User: The target is the BRCT domain of DNA ligase from Baumannia cicadellinicola subsp. Homalodisca coagulata: EKNNYFSGKNIVFTGTLAFLSREEAIDMLIALGARIRSSVSSKIDLLIAGKNTGFKLTKAKQLQIKIIEEAEFYQILGIR

The starting design is an antibody Fv: VH: QVQLVQSGAEVKKPGASVKVSCKASGYTFTSYFINWVRQAPGQGLEWMGWIFPKSGVTDYAQKVQGRVTMTADTSTSTAYMDLRSLRSDDTAVYYCARNNPYLSIFTMAVWGQGTTVTVSS VL: DIVMTQTPLSLSVTPGQPASISCKSSQSLLQLGGTTRLYWYLQKPGQPPQLLIYEVSNRASGVPDRFSGSGSGTDFTLKISRVEAEDVGIYYCMQAVQSPPTFGQGTKVEIK

Co-folded model of the target and the binder:
């Protein structure tokens, strides 16, 4: 399996990011081998939460999906 | 075969600008990060920044923040590093390097041949 | 910035003998994602750097098995079990835990 944290994971974004746009973050994650999904389901490995989140965050909590916030996302990438 | 080919050597006077090119081939240019690293004569390696060509997002080392612009032309698969207000201590070999996306943004797996920039009066 | 300190800065080795290079970081290189982001590069005379070892101990593609990396936390070692003429050059460690990525000063390896 790949060594980077995001590779091979099904990832959903919710909310607004302060440094990157959501599109920029998605493109970077795809470049690192992640799979980006539009909806939360039991197949999701990770939700990345910005500010002003909505129903996706609530559903992720209900399904006990791993959630990281924007600051942790950057720390894992090794940027900022 | 994955390859990064850089532009030729430059001689500049203090206060001028230099733009180094890095042409990529053998892979999908927009799917990888390009780092820029320089090496002053007889010195070690110093990271200058990276660009993600698909989006144009960049991050620069603080030492060169405000003087450097990194760009990418996706139609020609070419990355550029433009360094302005040159000083004699900018004399160095400048490298572009592509990451290994399975590892990290900073994993510099493929390197260009280097571009010597000499700044002298 | 994370400071990377290499020792020795110069190493003269009889062909066929082992060589060992130390790299120490000013803080832990264990990233929140669980990997240790320590890399080794070799710059042969007149060439760009090339990736040798990634994430402490994994050899990059095409790197001979006489090269091995080890360490954890802040202390890391690159070993060459039998130095050959083609191993001459400057070895750099690099951290990729946080921006800016930073390199050690380099260790010049020569054949005696």
């Amino acid at each position: 399996e790949k060594n980077n944290y995001f590779s091979g994971k099904n990832i959903v974004f919710t909310g607004t990011l302060a440094f990157l746009s959501r599109e920029e973050a998605i493109d970077m994650l795809i470049a690192l081998g992640a799979r980006i999904r539009s909806s939360v389901s039991s197949k999701i490995d990770l939700l990345i939460a910005g500010k002003n989140t909505g129903f996706k965050l609530t559903k992720a909590k209900q399904l006990q999906i791993k959630i990281i916030e924007e600051a942790e996302f950057y720390q894992i990438l090794g940027i900022r | 075969q994955v390859q990064l080919v850089q532009s030729g050597a430059e001689v500049k006077k203090p206060g001028a600008s230099v733009k180094v090119s890095c042409k990529a081939s053998g892979y999908t240019f927009t799917s990888y990060f390009i780092n820029w690293v320089r090496q002053a004569p007889g010195q070690g390696l110093e990271w200058m920044g990276w660009i993600f060509p698909k989006s144009g997002v960049t991050d620069y080392a603080q030492k060169v923040q405000g003087r450097v612009t990194m760009t990418a032309d996706t139609s020609t698969s070419t990355a550029y590093m433009d360094l302005r207000s040159l000083r004699s201590d900018d004399t160095a070999v400048y490298y572009c390097a592509r990451n290994n996306p399975y590892l990290s943004i900073f994993t510099m797996a493929v390197w260009g041949q280097g571009t010597t920039v000499t700044v002298s009066s | 910035d994370i400071v990377m300190t290499q020792t020795p800065l110069s190493l003269s080795v009889t062909p066929g003998q082992p060589a060992s290079i130390s790299c120490k970081s000013s803080q832990s290189l264990l990233q929140l994602g669980g990997t240790t982001r320590l890399y080794w590069y070799l710059q042969k005379p007149g060439q760009p750097p090339q990736l040798l070892i990634y994430e402490v101990s994994n050899r990059a593609s095409g790197v001979p098995d006489r090269f091995s990396g080890s360490g954890s936390g802040t202390d890391f070692t690159l070993k060459i079990s039998r130095v050959e003429a083609e191993d001459v050059g400057i070895y750099y460690c690099m951290q990729a835990v946080q921006s800016p990525p930073t390199f050690g000063q380099g260790t010049k390896v020569e054949i005696k």

How does it sit on the target?

Model: All structures and binding outcomes here are computed, not measured. Numbering runs sequentially along each chain.

Heavy-chain Phe33, Trp50 and Phe52 gather around Met28 on a target helix. Beside them, heavy-chain Lys54 forms a salt bridge with target Asp27, and heavy-chain Val57 rests against target Leu20 and Glu24. The CDR-H3 backbone hydrogen-bonds to target Asn4, while heavy-chain Phe106 and light-chain Gln31, Leu32 and Ser99 cover the target's C-terminal stretch from Gln75 to Ile79.

User: Is light-chain Thr35 to Glu a gain, a loss or neutral for binding?

Model: A large predicted gain. In CDR-L1, threonine has no stable partner, whereas glutamate brushes target Lys2, Asn3, Asn4 and Tyr5. Its reach and negative charge may suit this polar, lysine-bearing loop, though the contacts are faint. Light-chain Leu32 also shifts from target Gln75 to Ile76. This variant becomes the reference, the best design so far, on which the next step builds.

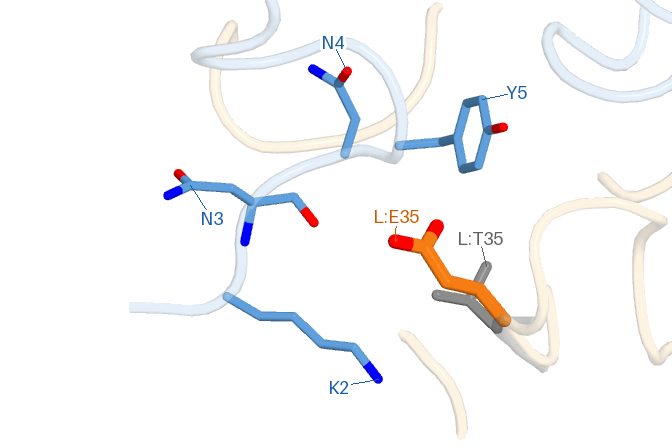
Light-chain Thr35 to Glu beside target Lys2 through Tyr5, with the old side chain gray, the new one orange and target residues blue. These views use one predicted model apiece and draw its polar contacts as dashes; the text follows the consensus of the predictions, so the two can differ.

User: How does heavy-chain Val57 to Ile affect the thermodynamic favourability of binding?

Model: It is predicted to fall sharply. This CDR-H2 residue keeps target Leu20 but trades Glu24 for Met28. Heavy-chain Phe33 loses target Leu32, and light-chain Glu55 loses its salt bridge to target Lys2. The extra carbon may disturb how the antibody sits, and valine stays.

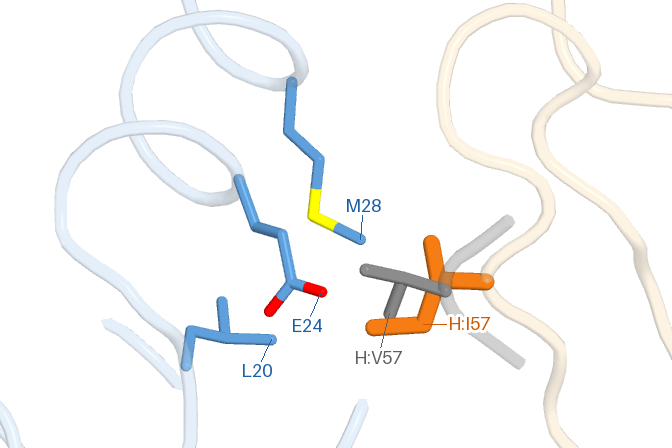
Heavy-chain Val57 to Ile with target Leu20, Glu24 and Met28.

User: How does light-chain Glu35 to Phe compare with the reference?

Model: It probably underperforms by a wide margin. The ring lies against target Asn3, Asn4 and Tyr5, which glutamate only grazes, and other binder residues engage Asn3. However, light-chain Arg37 loses its hydrogen bond to the target Ile76 backbone, and heavy-chain Phe33 and Phe106 lose target Leu32 and Ile79, respectively. Closer contact with the N-terminal loop seems to come at the expense of other patches.

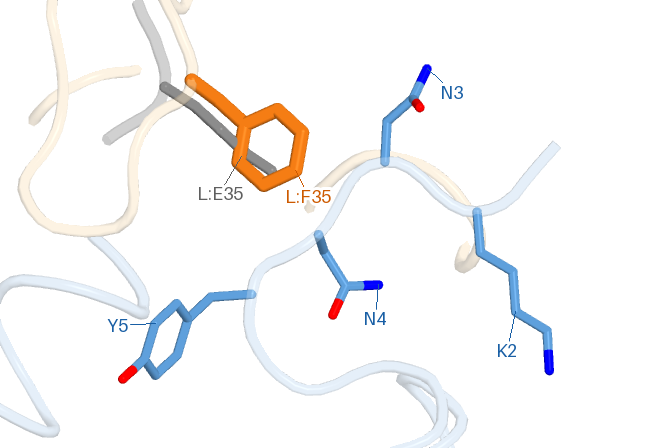
Light-chain Glu35 to Phe with target Lys2 through Tyr5.

User: How would you label heavy-chain Phe106 to Tyr?

Model: Neutral, by prediction. This CDR-H3 ring stays against target Gly78 and adds a hydrogen bond to its backbone, but gives up target Ile79. The two changes may cancel, and the reference keeps phenylalanine.

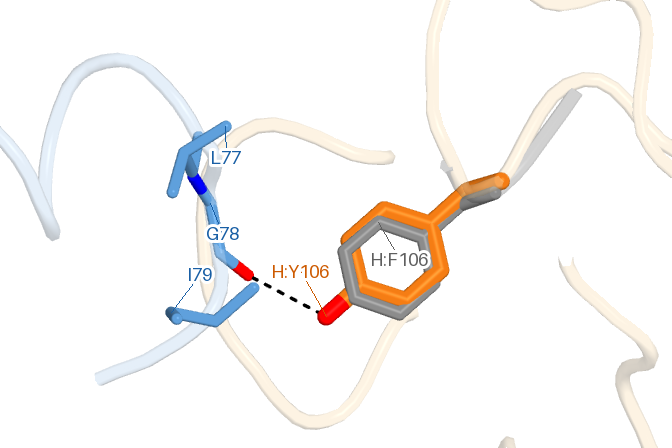
Heavy-chain Phe106 to Tyr with target Leu77, Gly78 and Ile79.

User: What happens to the favourability of binding with heavy-chain Leu103 to Val?

Model: It goes up in the predictions. Leucine in CDR-H3 skims target Lys2, Asn4 and Leu32, and valine skims only Lys2 and Asn4. Nearby, heavy-chain Pro101 now meets target Leu32, so the shorter side chain may let the loop settle closer. Val103 joins Glu35 in the reference.

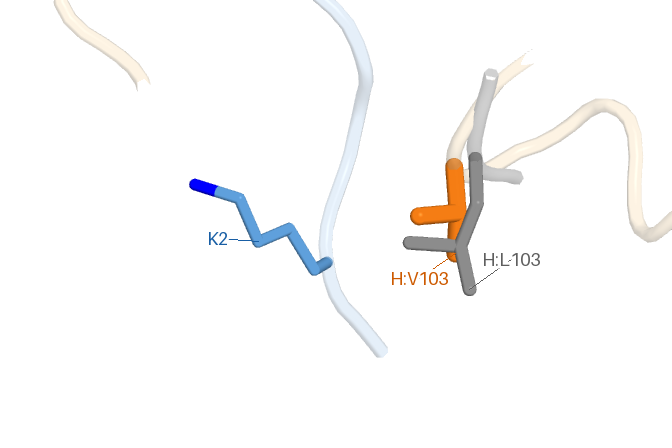
Heavy-chain Leu103 to Val with target Lys2.

User: Evaluate heavy-chain Ser55 to Phe against that reference.

Model: It is expected to fall far short. Serine in CDR-H2 hardly reaches target Glu24, while phenylalanine presses against target Glu23, Glu24 and Asp27. Covering carboxylates with a nonpolar ring plausibly strips away water without offering polar partners in return. Heavy-chain Phe106 also loses target Ile79.

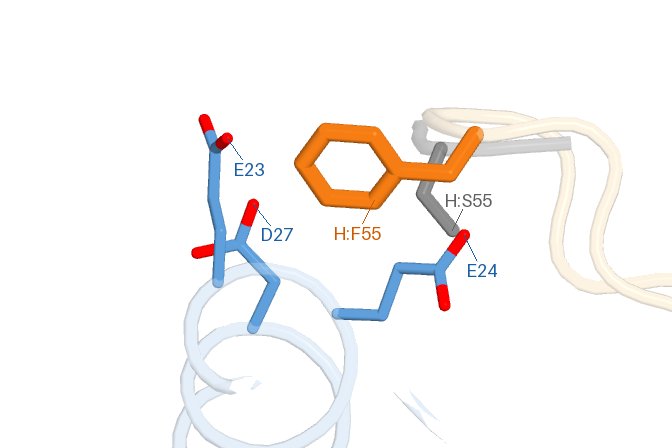
Heavy-chain Ser55 to Phe with target Glu23, Glu24 and Asp27.

User: With heavy-chain Val103 in place, is heavy-chain Val57 to Ile a gain, a loss or neutral?

Model: A predicted loss, though milder than before. This time both side chains contact target Leu20 and Glu24, so the contacts leave the drop unexplained. Valine is preferred in both backgrounds.

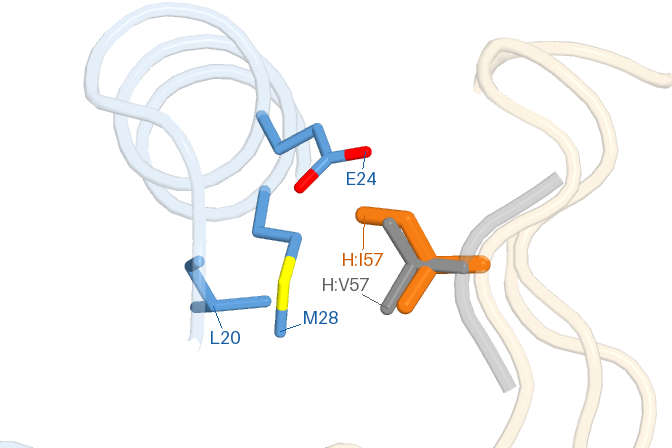
Heavy-chain Val57 to Ile near target Leu20, Glu24 and Met28.

User: How does heavy-chain Phe33 to Tyr change the favourability of binding?

Model: The computed favourability drops steeply. Phenylalanine in CDR-H1 lies against target Met28 and Leu32. The tyrosine variant cannot be placed reliably, so its contacts are unknown. A hydroxyl may be hard to accommodate on that nonpolar patch.

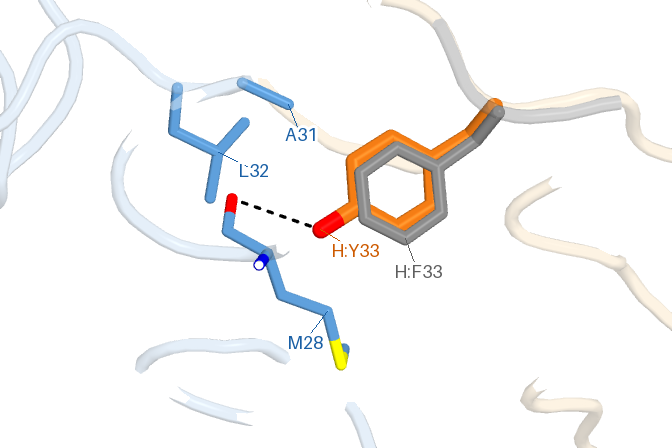
Heavy-chain Phe33 to Tyr with target Met28, Ala31 and Leu32.

User: How does heavy-chain Phe33 to Arg fare against the reference?

Model: Probably far worse. Again the modelled complex is too uncertain to read. Arginine replaces the ring with a flexible, charged side chain, and the two substitutions together suggest that target Met28 and Leu32 favour a nonpolar partner.

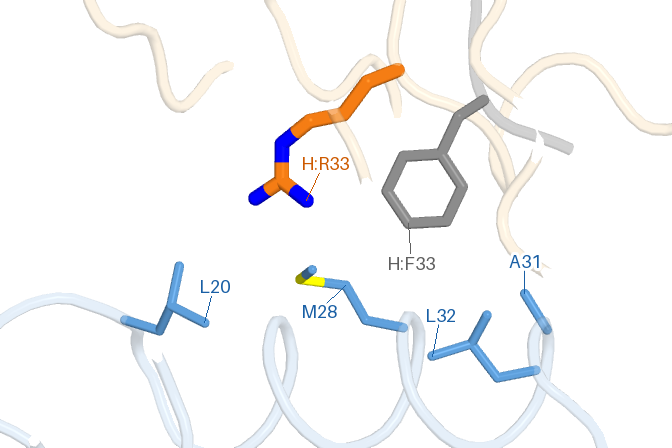
Heavy-chain Phe33 to Arg with target Leu20, Met28, Ala31 and Leu32.

User: Which label fits light-chain Glu55 to Met?

Model: A large loss in predicted binding. Glutamate in CDR-L2 lies alongside target Lys2 and forms a salt bridge with it, while methionine finds no lasting contact. The side chains are similar in length, which points to the missing charge as the likely cause.

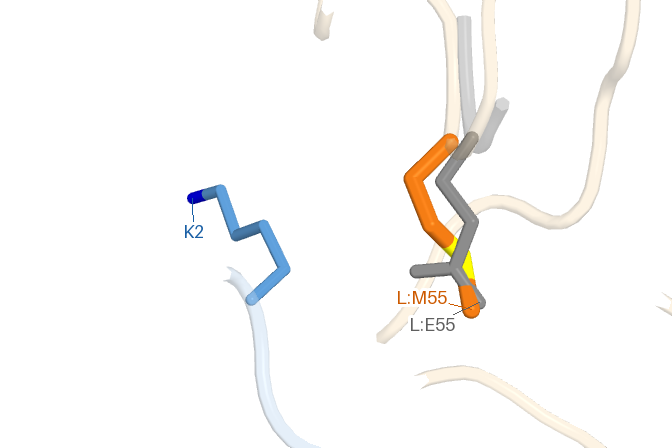
Light-chain Glu55 to Met with target Lys2.

User: Does light-chain Leu32 to Ile alter how favourable binding is?

Model: It is essentially unaffected in the predictions. Both isomers rest on target Glu72, Gln75 and Ile76, so this CDR-L1 position appears to tolerate either branching pattern. Leucine stays.

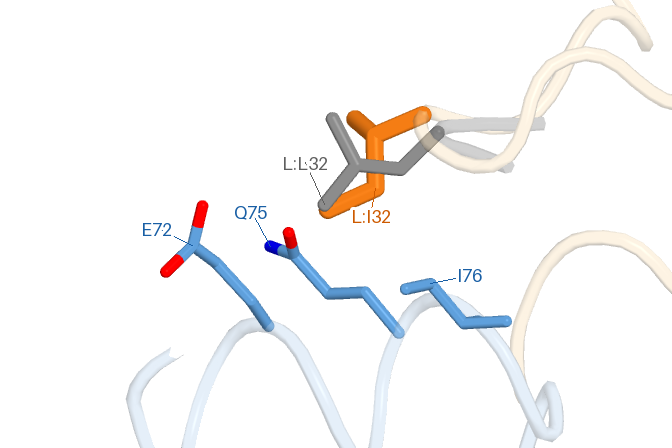
Light-chain Leu32 to Ile with target Glu72, Gln75 and Ile76.

User: How does light-chain Gln31 to Asn compare with the reference?

Model: It probably outperforms it. Both amides hydrogen-bond to the backbone of target Ile76. With asparagine, the light-chain Leu32 backbone also bonds to target Gln75, and light-chain Glu35 settles against target Tyr5. Making the same bond with a shorter side chain may draw CDR-L1 closer. Asn31 is carried into the reference.

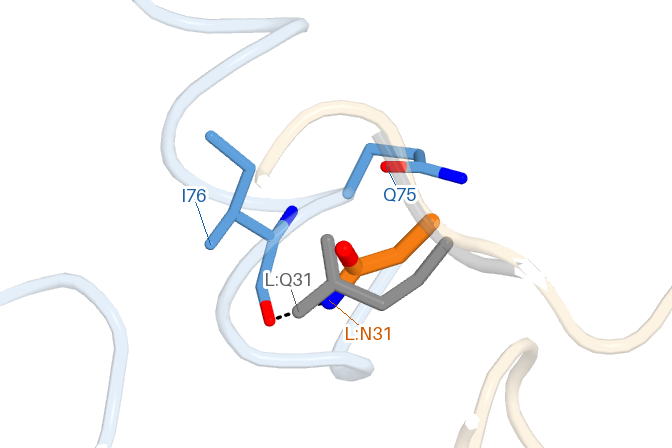
Light-chain Gln31 to Asn with target Gln75 and Ile76.

User: Is light-chain Ser99 to Arg a gain, a loss or neutral?

Model: Neutral, as modelled. This CDR-L3 residue switches from target Ile79 to Arg80. Heavy-chain Asp59 bonds to the target Arg80 backbone and heavy-chain Phe33 picks up target Leu32, but heavy-chain Tyr102 loses a hydrogen bond to target Asn4. The exchange seems to balance out, and serine stays.

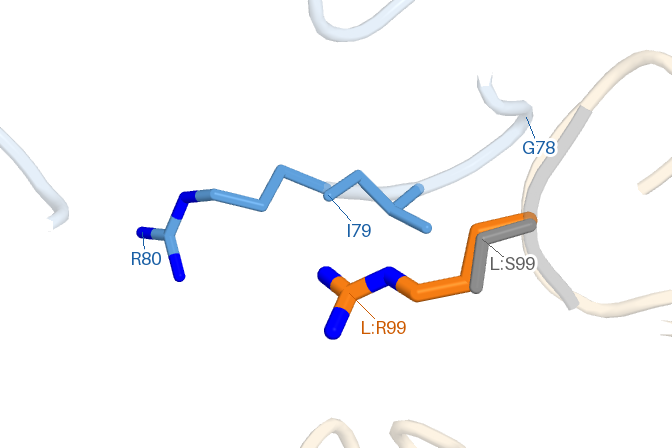
Light-chain Ser99 to Arg with target Gly78, Ile79 and Arg80.

User: What does heavy-chain Phe52 to Val do to the favourability of binding?

Model: It is predicted to go down markedly. The CDR-H2 ring spans target Asp27, Met28 and Ala31, whereas valine only just reaches Met28. Contacts gained elsewhere, including heavy-chain Ile105 with target Leu77, apparently cannot replace that coverage. Size seems to matter here as well as hydrophobicity.

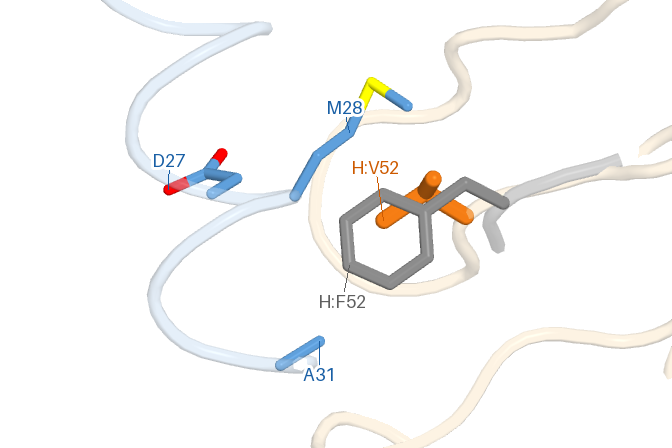
Heavy-chain Phe52 to Val with target Asp27, Met28 and Ala31.

User: Evaluate light-chain Asn31 to Trp against the reference.

Model: It is expected to underperform badly. Tryptophan leans on target Ile76 but lacks asparagine's hydrogen bond to that backbone. Light-chain Leu32 also loses its bond to target Gln75, and light-chain Glu35 its packing with target Tyr5. The bulky ring plausibly props CDR-L1 away from the surface.

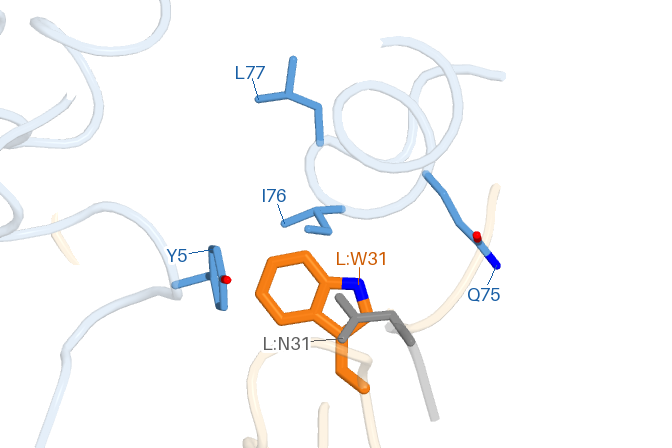
Light-chain Asn31 to Trp with target Tyr5, Gln75, Ile76 and Leu77.

User: On the current reference, how would you label light-chain Glu35 to Phe?

Model: A large predicted loss again. Glutamate now sits against target Asn4 and Tyr5 and hydrogen-bonds to the Tyr5 backbone. Phenylalanine covers target Asn3 through Tyr5 but cannot make that bond, and light-chain Leu32 loses its bond to target Gln75. Polar complementarity seems to count for more here than covered surface.

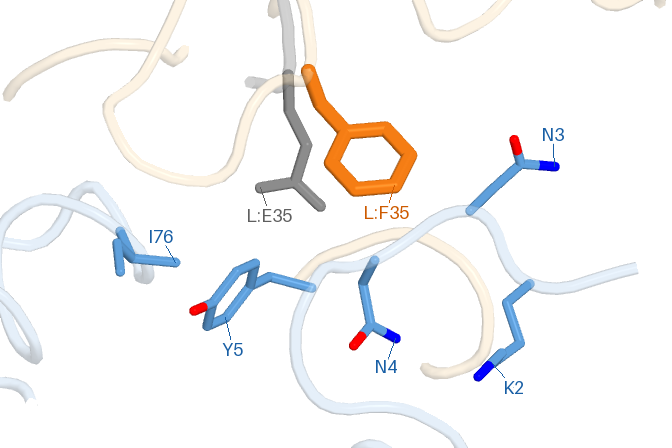
Light-chain Glu35 to Phe with target Lys2 through Tyr5 and Ile76.

User: Which design is best overall?

Model: The one combining light-chain Thr35 to Glu, heavy-chain Leu103 to Val and light-chain Gln31 to Asn. It is predicted to bind far better than the start, and its interface is modelled with confidence.

Its sequence is: VH: QVQLVQSGAEVKKPGASVKVSCKASGYTFTSYFINWVRQAPGQGLEWMGWIFPKSGVTDYAQKVQGRVTMTADTSTSTAYMDLRSLRSDDTAVYYCARNNPYVSIFTMAVWGQGTTVTVSS VL: DIVMTQTPLSLSVTPGQPASISCKSSQSLLNLGGETRLYWYLQKPGQPPQLLIYEVSNRASGVPDRFSGSGSGTDFTLKISRVEAEDVGIYYCMQAVQSPPTFGQGTKVEIK

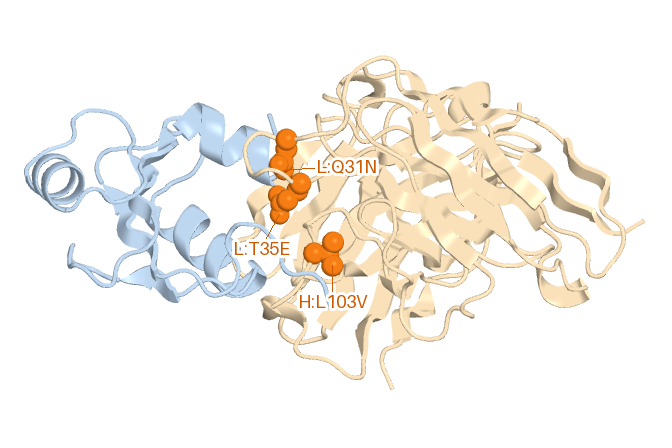
The whole final complex, with the target pale blue, the binder pale orange and side chains that differ from the start as orange spheres.

User: What does this target want from a binder?

Model: On the helix around target Met28, the predictions favour broad aromatic cover from heavy-chain Phe33 and Phe52, with heavy-chain Val57 at the edge. Heavy-chain Trp50 and Lys54 also contact this helix, though no step tests them.

At the target's N-terminal loop, they favour glutamates at light-chain 35 and 55, and a compact valine at heavy-chain 103 beside the backbone bonds to target Asn4. The salt bridge from light-chain Glu55 to target Lys2 comes and goes between models and is absent from the final one, so its role is less certain.

Along the C-terminal stretch, they favour a short amide at light-chain 31 to bond with the target Ile76 backbone. They accept leucine or isoleucine at light-chain 32, serine or arginine at light-chain 99, and phenylalanine or tyrosine at heavy-chain 106.

They disfavour a hydroxyl or charge at heavy-chain 33, a small side chain at heavy-chain 52, extra bulk at heavy-chain 57 and removal of the acid at light-chain 55. Large rings at heavy-chain 55 or light-chain 31 and 35 also fare poorly, even where they touch more of the target than the polar residues they replace.